# Varying an antibody against a stress-response A/B barrel protein

The starting design is an antibody Fv that sits against a helix of its target, a stress-response A/B barrel domain-containing protein.

Target: MVEHVVLFKWKDDASAEAIEEVGRSIIALKDKVPGIIDLAYGEDFTKTRSQGFTHTLVVRMANKETVAFYDSHPEHVKVVTQIRLILDKILAMDIETPRHLPN

Starting design: VH: EVQLVQSGAEVKKPGESLKISCKGSGYTYDFLFIGWVRQMPGKGLEWMGIIAPEKNMIRYSPSFQGQVTISADKSITTAYLQWSSLKASDTAMYYCARGIDEYSLLSFGLWGQGTLVTVSS VL: DIVMTQTPLSSPVTLGQPASISCRSSQSLDPIDGQDGLSWLQQRPGQPPRLLIYEVSKRDSGVPDRFSGSGAGTDFTLKISRVEAEDVGVYYCMQGLKVPYTFGGGTKVEIK

Predicted complex (target, then binder):
């Protein structure tokens, strides 16, 4: 089991509409990229320890091979380009968790 | 097959308005992103901005913010670059360029032929 | 903004000899989610720009294999293994990682 974690800070001159549209595109990946077990995206609500990042994405996938498939998937690539139009900073980490999925 | 066809050369006077076009043909590829690039006579390339028509997202280079308007009409696969009041310093070649869906969103894989805009009194 | 600096400004080359063009960015261009944002363009005299290399090292369709790209981080290179007459023109690197997208200043390749 892999958790793909991404933190975003958007450029100051990005409109609220653009930020929301990118968010909708990120969320829609769940239904467009095979192999995503679960996906969560949202705005940080505590804000005191975020180091300037404002939004978080967590994508759960079965294994490391699924992460590579996700990274190169055409629908993901389209969303990455939209992200880069308004992106100021990004921080990403991938972690592997020992989990069993029931059959 | 897939082409970006730009509107023809323009000769204008300072203070006049202008809207030039970039039409995509060959619907094999989605009209996802169109960028505009200026090349002043004898000079290099300058990125002016980009539009994602399906998402109604527009970003400008700081040098061009407020100087031009980028727009699109996705129903006819056409992007536009527009000035409300031309200056002599706007004399340049203007290119539109598009990425390819999977790999070219970060690169301009398809270029229009260019529109020469000449602004002189 | 990410500044792209190309060297040399001019590269006169004897036919059949190699040429090498350097591009340096003011910030790392390390990819986001596996996509590199560094590309190379060729502009032949009187023509629009043409994509040669995308994602640092991938040749666009129809680009001869004498063109190759390499690099990472802030330091990138375009090589032409054997310069031909049709390679005369100006070459630009471009970063598409962060808005505003930026070009290098160009390198003129000439035969002589």
């Amino acid at each position: 089991m892999v958790e793909h974690v991404v933190l975003f800070k958007w450029k100051d001159d990005a409109s609220a509409e653009a930020i929301e549209e990118v968010g909708r595109s990120i969320i829609a990946l769940k239904d467009k990229v095979p192999g995503i077990i679960d996906l969560a995206y949202g705005e940080d609500f505590t804000k005191t320890r975020s180091q300037g990042f404002t939004h978080t994405l967590v994508v759960r996938m079965a294994n490391k091979e699924t992460v590579a498939f996700y990274d190169s998937h055409p629908e993901h690539v389209k969303v990455v380009t939209q992200i880069r139009l308004i992106l100021d900073k990004i921080l990403a980490m991938d972690i592997e968790t020992p989990r069993h999925l029931p059959n | 097959e897939v082409q970006l066809v730009q509107s023809g050369a323009e000769v204008k006077k300072p203070g006049e308005s202008l809207k030039i076009s970039c039409k995509g043909s060959g619907y094999t590829y989605d009209f996802l992103f169109i960028g505009w690039v200026r090349q002043m006579p004898g000079k290099g390339l300058e990125w002016m901005g980009i539009i994602a028509p399906e998402k109604n997202m527009i970003r400008y280079s700081p040098s061009f913010q407020g100087q031009v308007t980028i727009s699109a009409d996705k129903s006819i696969t056409t992007a536009y670059l527009q000035w409300s009041s031309l200056k002599a310093s706007d004399t340049a070649m203007y290119y539109c360029a598009r990425g390819i869906d999977e790999y070219s969103l970060l690169s301009f894989g398809l270029w229009g032929q260019g529109t020469l805009v000449t602004v002189s009194s | 903004d990410i500044v792209m600096t190309q060297t040399p400004l001019s590269s006169p080359v004897t036919l059949g000899q190699p040429a090498s063009i350097s591009c340096r960015s003011s910030q790392s261009l390390d990819p986001i989610d596996g996509q590199d944002g560094l590309s190379w363009l060729q502009q032949r005299p009187g023509q629009p720009p043409r994509l040669l290399i995308y994602e640092v090292s991938k040749r666009d369709s129809g680009v001869p294999d004498r063109f190759s790209g390499s690099g990472a981080g802030t330091d990138f290179t375009l090589k032409i293994s054997r310069v031909e007459a049709e390679d005369v023109g100006v070459y630009y690197c471009m970063q598409g990682l962060k808005v505003p997208y930026t070009f290098g200043g160009g390198t003129k390749v000439e035969i002589k």

Heavy-chain Phe33, Ile50 and Met57 and light-chain Val99 surround target Leu85, while light-chain loops meet target Arg84. Numbering runs sequentially along each chain, and residues without a chain label are the target's.

Nothing here has been made or tested; structures and outcomes alike are computed. Each variant is compared with the baseline, the best design so far, and only improvements carry forward.

## Light-chain Q35H

Problem: Light-chain Gln35 touches Val77, and its backbone hydrogen-bonds to Arg84. Does histidine leave binding intact?

Solution: Yes, and predicted binding improves, so Q35H stays. Histidine only grazes Asp71, while the light-chain Gly96 backbone picks up Arg84. The benefit may be indirect.

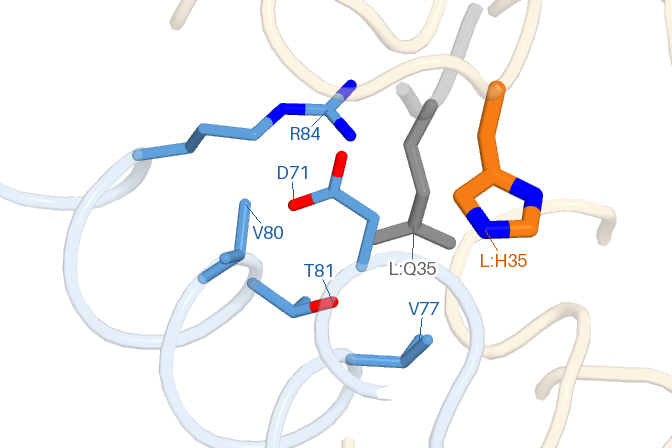
Light-chain Q35H, old side chain gray and new orange, with target Asp71, Val77 and Arg84 in blue. In every panel, a dashed line is a polar contact in that particular model; the text follows the consensus of the predictions, so the two can differ.

## Heavy-chain F31Y + K55R

Problem: Heavy-chain Phe31 has no steady contact; heavy-chain Lys55 touches Gln82 and salt-bridges Glu21. Do tyrosine and arginine attach better?

Solution: No, the modelled attachment weakens. They hydrogen-bond to Lys78 and Gln82, respectively, but the salt bridge disappears. That may be the cost, though neither substitution is isolated.

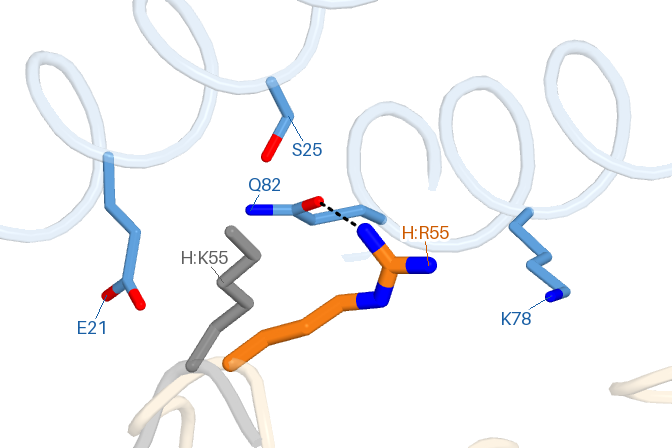
Heavy-chain K55R with target Glu21, Lys78 and Gln82.

## Heavy-chain L106R

Problem: Heavy-chain Leu106 rests against Thr81. What is the verdict on arginine?

Solution: Detrimental, by prediction. Arginine lies against Arg84, where the positive charges probably repel, and contacts with Pro74, Val77 and Gln82 drop away.

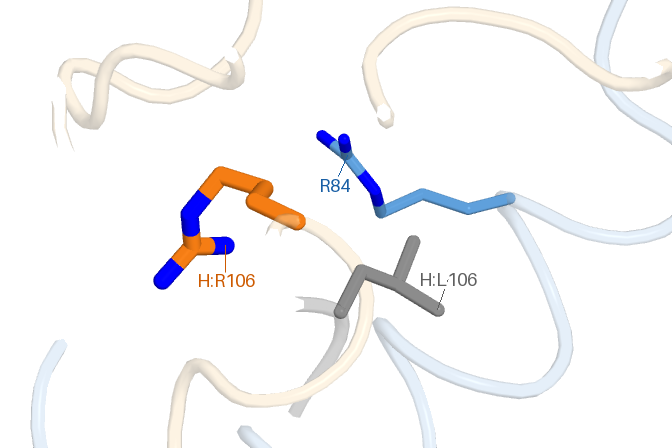
Heavy-chain L106R beside target Arg84, with the old binder overlaid on the new pose.

## Light-chain V99K

Problem: Light-chain Val99 nestles against Leu85. Does binding survive lysine?

Solution: No, predicted binding suffers badly. No reliable pose emerges, so the explanation is tentative: a long, charged side chain probably suits this hydrophobic spot poorly.

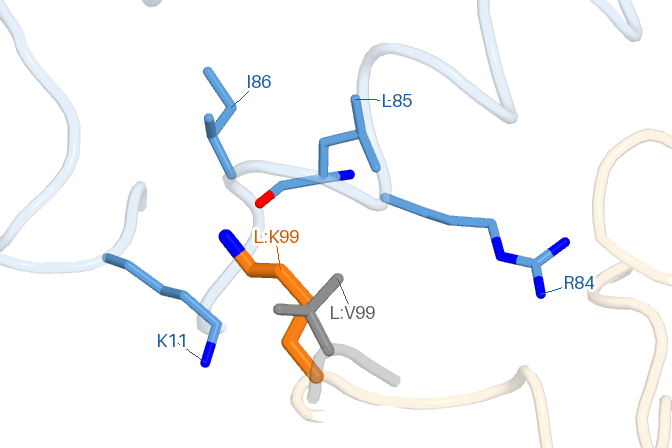
Light-chain V99K overlaid on the earlier pose, with target Lys11, Arg84 and Leu85.

## Light-chain G96T

Problem: Light-chain Gly96 hydrogen-bonds to Arg84 through its backbone. Does threonine improve attachment?

Solution: Yes, computed attachment improves, and G96T joins the baseline. The same bond persists, so contacts do not explain the gain.

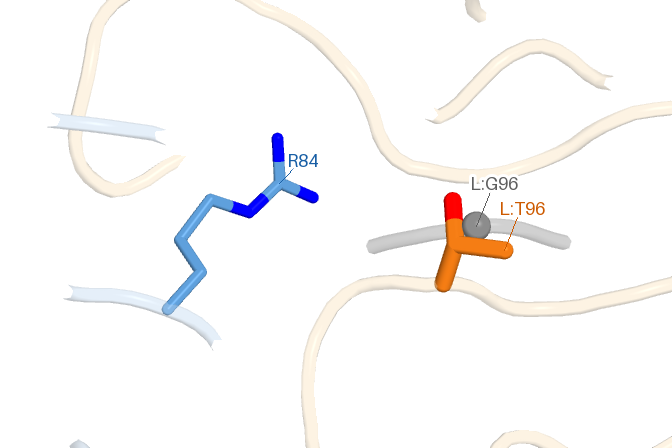
Light-chain G96T with target Arg84.

## Light-chain H35Q

Problem: Light-chain His35 now brushes Val77 and Arg84. What is the verdict on restoring glutamine?

Solution: Neutral in the prediction, so histidine stays. Glutamine's backbone bonds to Arg84, apparently without net benefit in this setting.

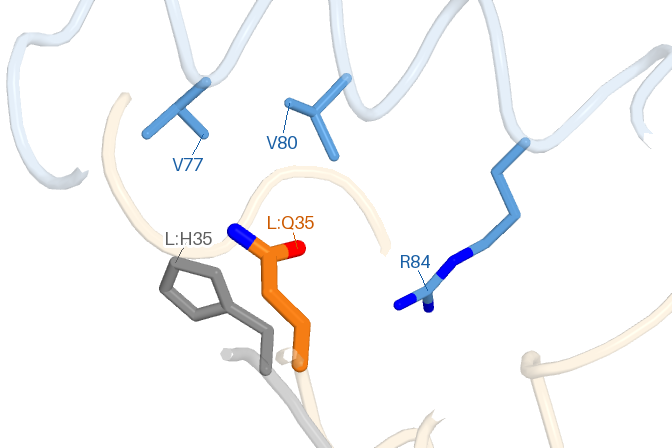
Light-chain H35Q with target Val77, Val80 and Arg84.

## Heavy-chain A52I + light-chain H35Q

Problem: Heavy-chain Ala52 scarcely reaches Leu85, and light-chain His35 skims Val77 and Arg84. Do isoleucine and glutamine preserve binding?

Solution: Yes, predicted binding is essentially untouched. Isoleucine meets Gln82 and Leu85, and glutamine's backbone bonds to Arg84. Lost light-chain contacts with Asp88 and Ile90 may offset these gains.

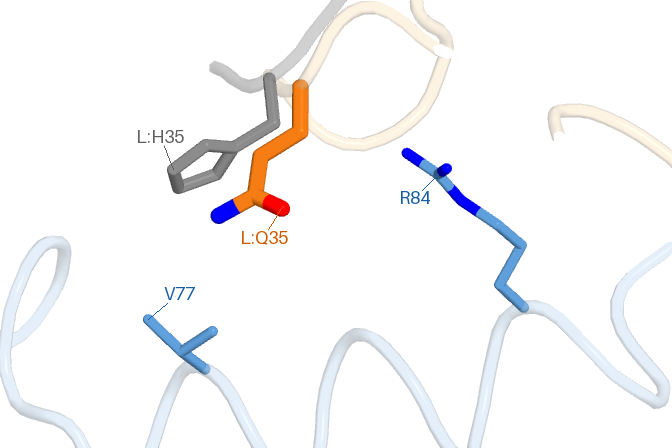
Light-chain H35Q with target Val77 and Arg84.

## Light-chain L97D + K98H

Problem: Light-chain Leu97 grazes Arg84, and light-chain Lys98 hydrogen-bonds to the Asp88 backbone. Do aspartate and histidine attach better?

Solution: No, modelled attachment is about as before. Aspartate forms no salt bridge with Arg84, and histidine bonds to the Leu87 backbone instead, plausibly an even trade.

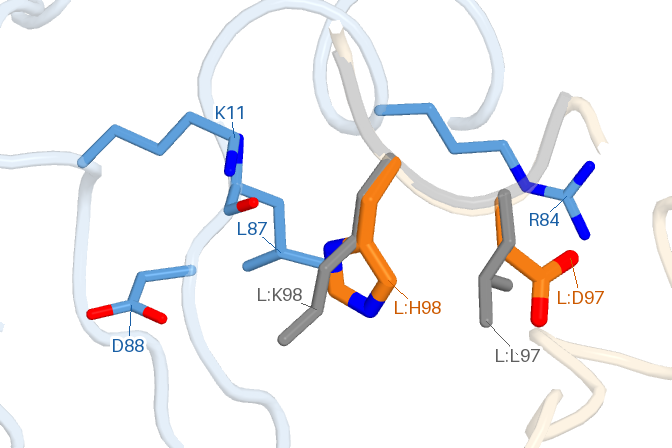
Light-chain L97D + K98H with target Arg84, Leu87 and Asp88.

## Light-chain H35Q + Y101F

Problem: Light-chain His35 lightly touches Val77 and Arg84; light-chain Tyr101 skims Arg84 and Leu85. How do glutamine and phenylalanine fare?

Solution: The pair is predicted to be beneficial, and both stay. Glutamine's backbone bonds to Arg84, while phenylalanine settles against Leu85. Since H35Q alone is neutral, the likelier cause is better hydrophobic packing without tyrosine's hydroxyl.

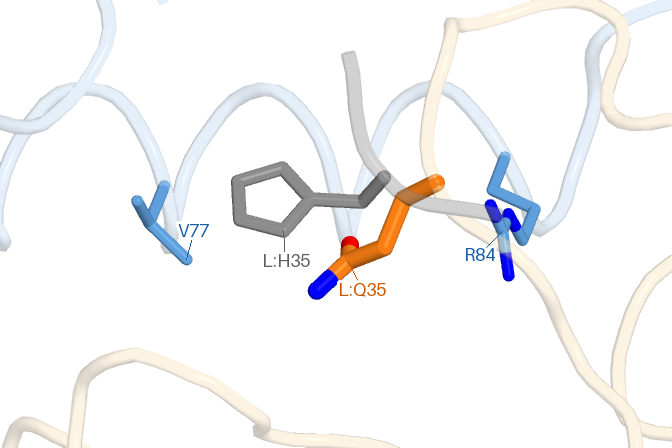
Light-chain H35Q beside target Val77 and Arg84.

## Heavy-chain F33L + Y103S

Problem: Heavy-chain Phe33 covers Thr81, Gln82 and Leu85, and heavy-chain Tyr103 leans on Pro74. Do leucine and serine leave binding intact?

Solution: No, they impair predicted binding. Both smaller side chains hardly reach the helix. Lost packing probably outweighs new contacts with Lys78, though the blame cannot be divided.

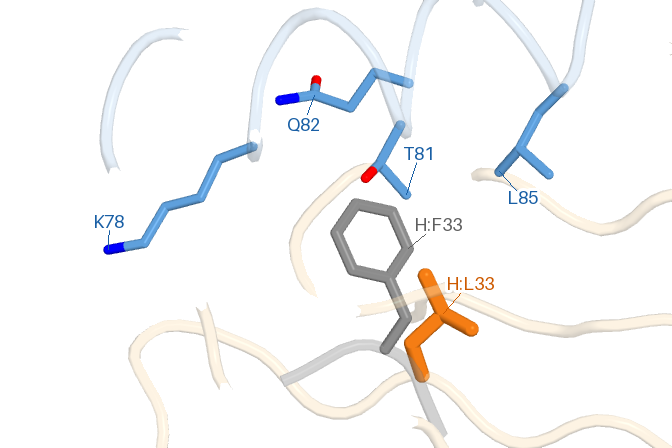
Heavy-chain F33L with target Thr81, Gln82 and Leu85.

## Light-chain L97Y

Problem: Light-chain Leu97 makes only glancing contact with Arg84. Does tyrosine attach better?

Solution: Yes, computed attachment improves, and L97Y is kept. Its backbone hydrogen-bonds to Arg84, and light-chain Ile32 gains packing against Val80 and Arg84, although two other links to Arg84 vanish. The ring may help by reseating the loops.

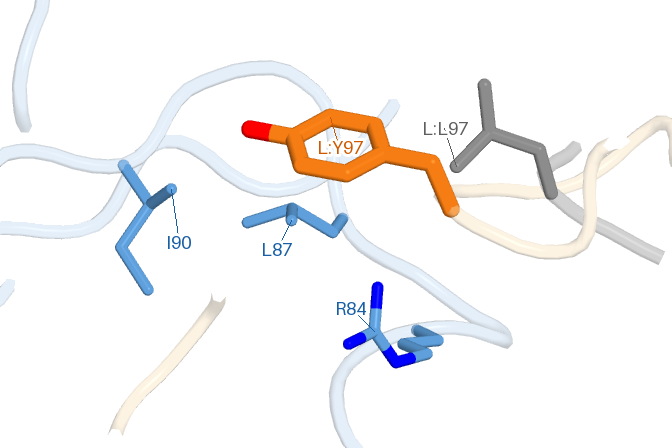
Light-chain L97Y with target Arg84, Leu87 and Ile90.

## Light-chain K98Y

Problem: Light-chain Lys98 touches Leu87 and holds Asp88 through a salt bridge and a hydrogen bond. What is the verdict on tyrosine?

Solution: Neutral, as modelled. Tyrosine keeps Leu87 but releases Asp88. New bonds from light-chain Thr96 to Arg84 may compensate.

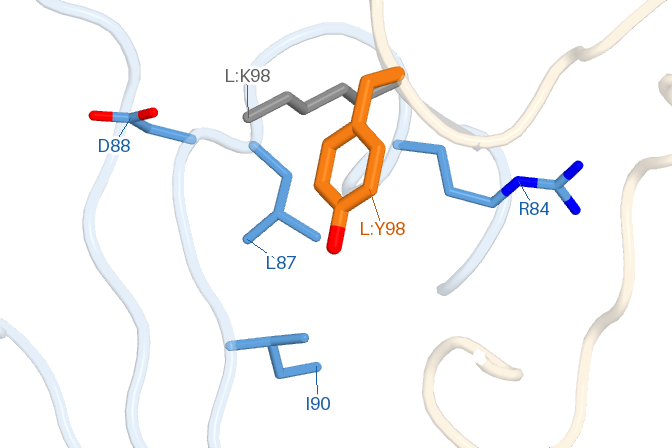
Light-chain K98Y with target Arg84, Leu87 and Asp88.

## Light-chain Q35M

Problem: Light-chain Gln35 now hydrogen-bonds to His76 and the Asp71 backbone, besides contacting Val77, Val80 and Arg84. Does methionine preserve binding?

Solution: No, predicted binding falls sharply. Methionine retains the packing and the backbone bond to Arg84, but loses both side-chain hydrogen bonds. This baseline seems to depend on those polar links.

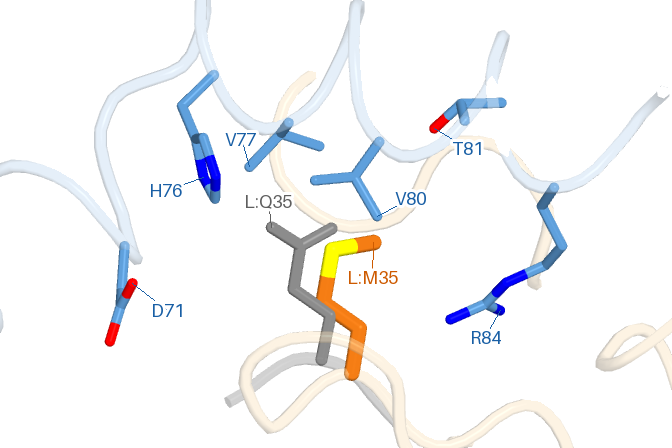
Light-chain Q35M with target Asp71, His76, Val77 and Arg84.

## Heavy-chain F33L + light-chain Q35H

Problem: Heavy-chain Phe33 spans Thr81, Gln82 and Leu85, while light-chain Gln35 bonds to Asp71, His76 and Arg84. Do leucine and histidine attach better?

Solution: No, weaker attachment is expected. Leucine only brushes Thr81. Histidine keeps the Asp71 and Arg84 bonds but loses His76, Val77 and Val80. Either substitution could be responsible.

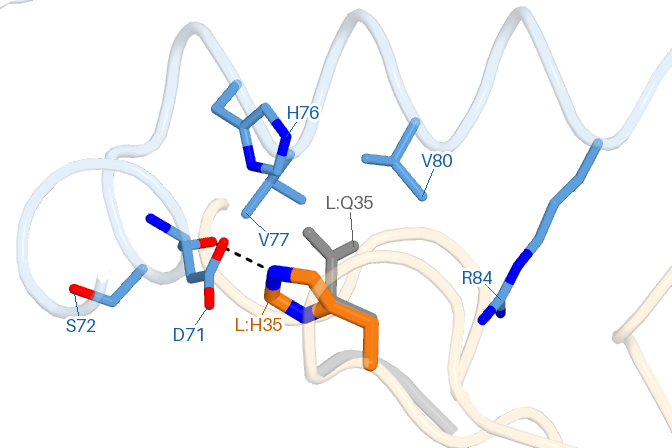
Light-chain Q35H with target Asp71, His76 and Arg84.

## Heavy-chain L105V

Problem: Heavy-chain Leu105 lies across Val77, Lys78 and Thr81. What is the verdict on valine?

Solution: Detrimental, in the prediction. Valine retains only Thr81, probably because it is too short to bridge neighbouring helical turns.

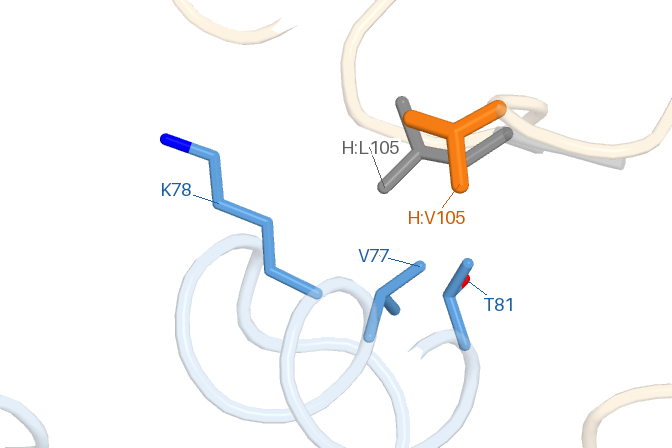
Heavy-chain L105V with target Val77, Lys78 and Thr81.

## Light-chain G96T + L97Y + Y101F

The best design carries these three substitutions, with light-chain Gln35 restored. It is predicted to bind far better than the start, through a confidently modelled interface.

Final design: VH: EVQLVQSGAEVKKPGESLKISCKGSGYTYDFLFIGWVRQMPGKGLEWMGIIAPEKNMIRYSPSFQGQVTISADKSITTAYLQWSSLKASDTAMYYCARGIDEYSLLSFGLWGQGTLVTVSS VL: DIVMTQTPLSSPVTLGQPASISCRSSQSLDPIDGQDGLSWLQQRPGQPPRLLIYEVSKRDSGVPDRFSGSGAGTDFTLKISRVEAEDVGVYYCMQTYKVPFTFGGGTKVEIK

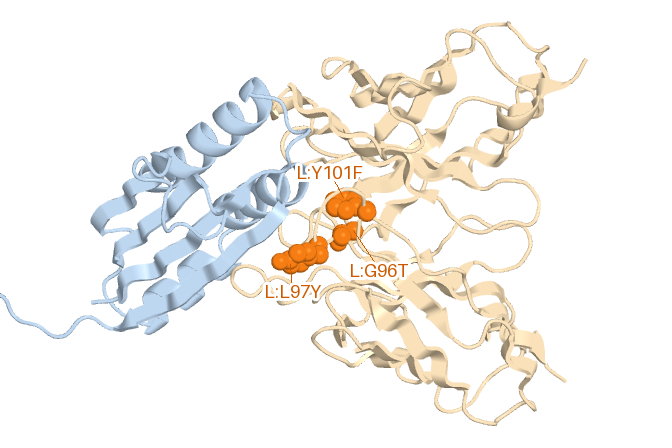
The final complex, target pale blue and binder pale orange, with side chains that differ from the start as orange spheres.

## What this target wants

The predictions favor hydrophobic cover along the helix from Val77 to Leu85. That means leucine's reach at heavy-chain 105 and, around Leu85, heavy-chain Phe33, Ile50 and Met57 with light-chain Val99 and Phe101.

Arg84 is held largely by light-chain backbone hydrogen bonds, with threonine favored at light-chain 96 and tyrosine at 97. In that setting, light-chain 35 does best with polar glutamine, which reaches Asp71 and His76. Light-chain 98 is more forgiving.

The predictions argue against positive charge at heavy-chain 106 or light-chain 99, methionine at light-chain 35, and shortening heavy-chain Leu105. Shrinking heavy-chain Phe33 also looks risky, though that substitution appears only alongside others.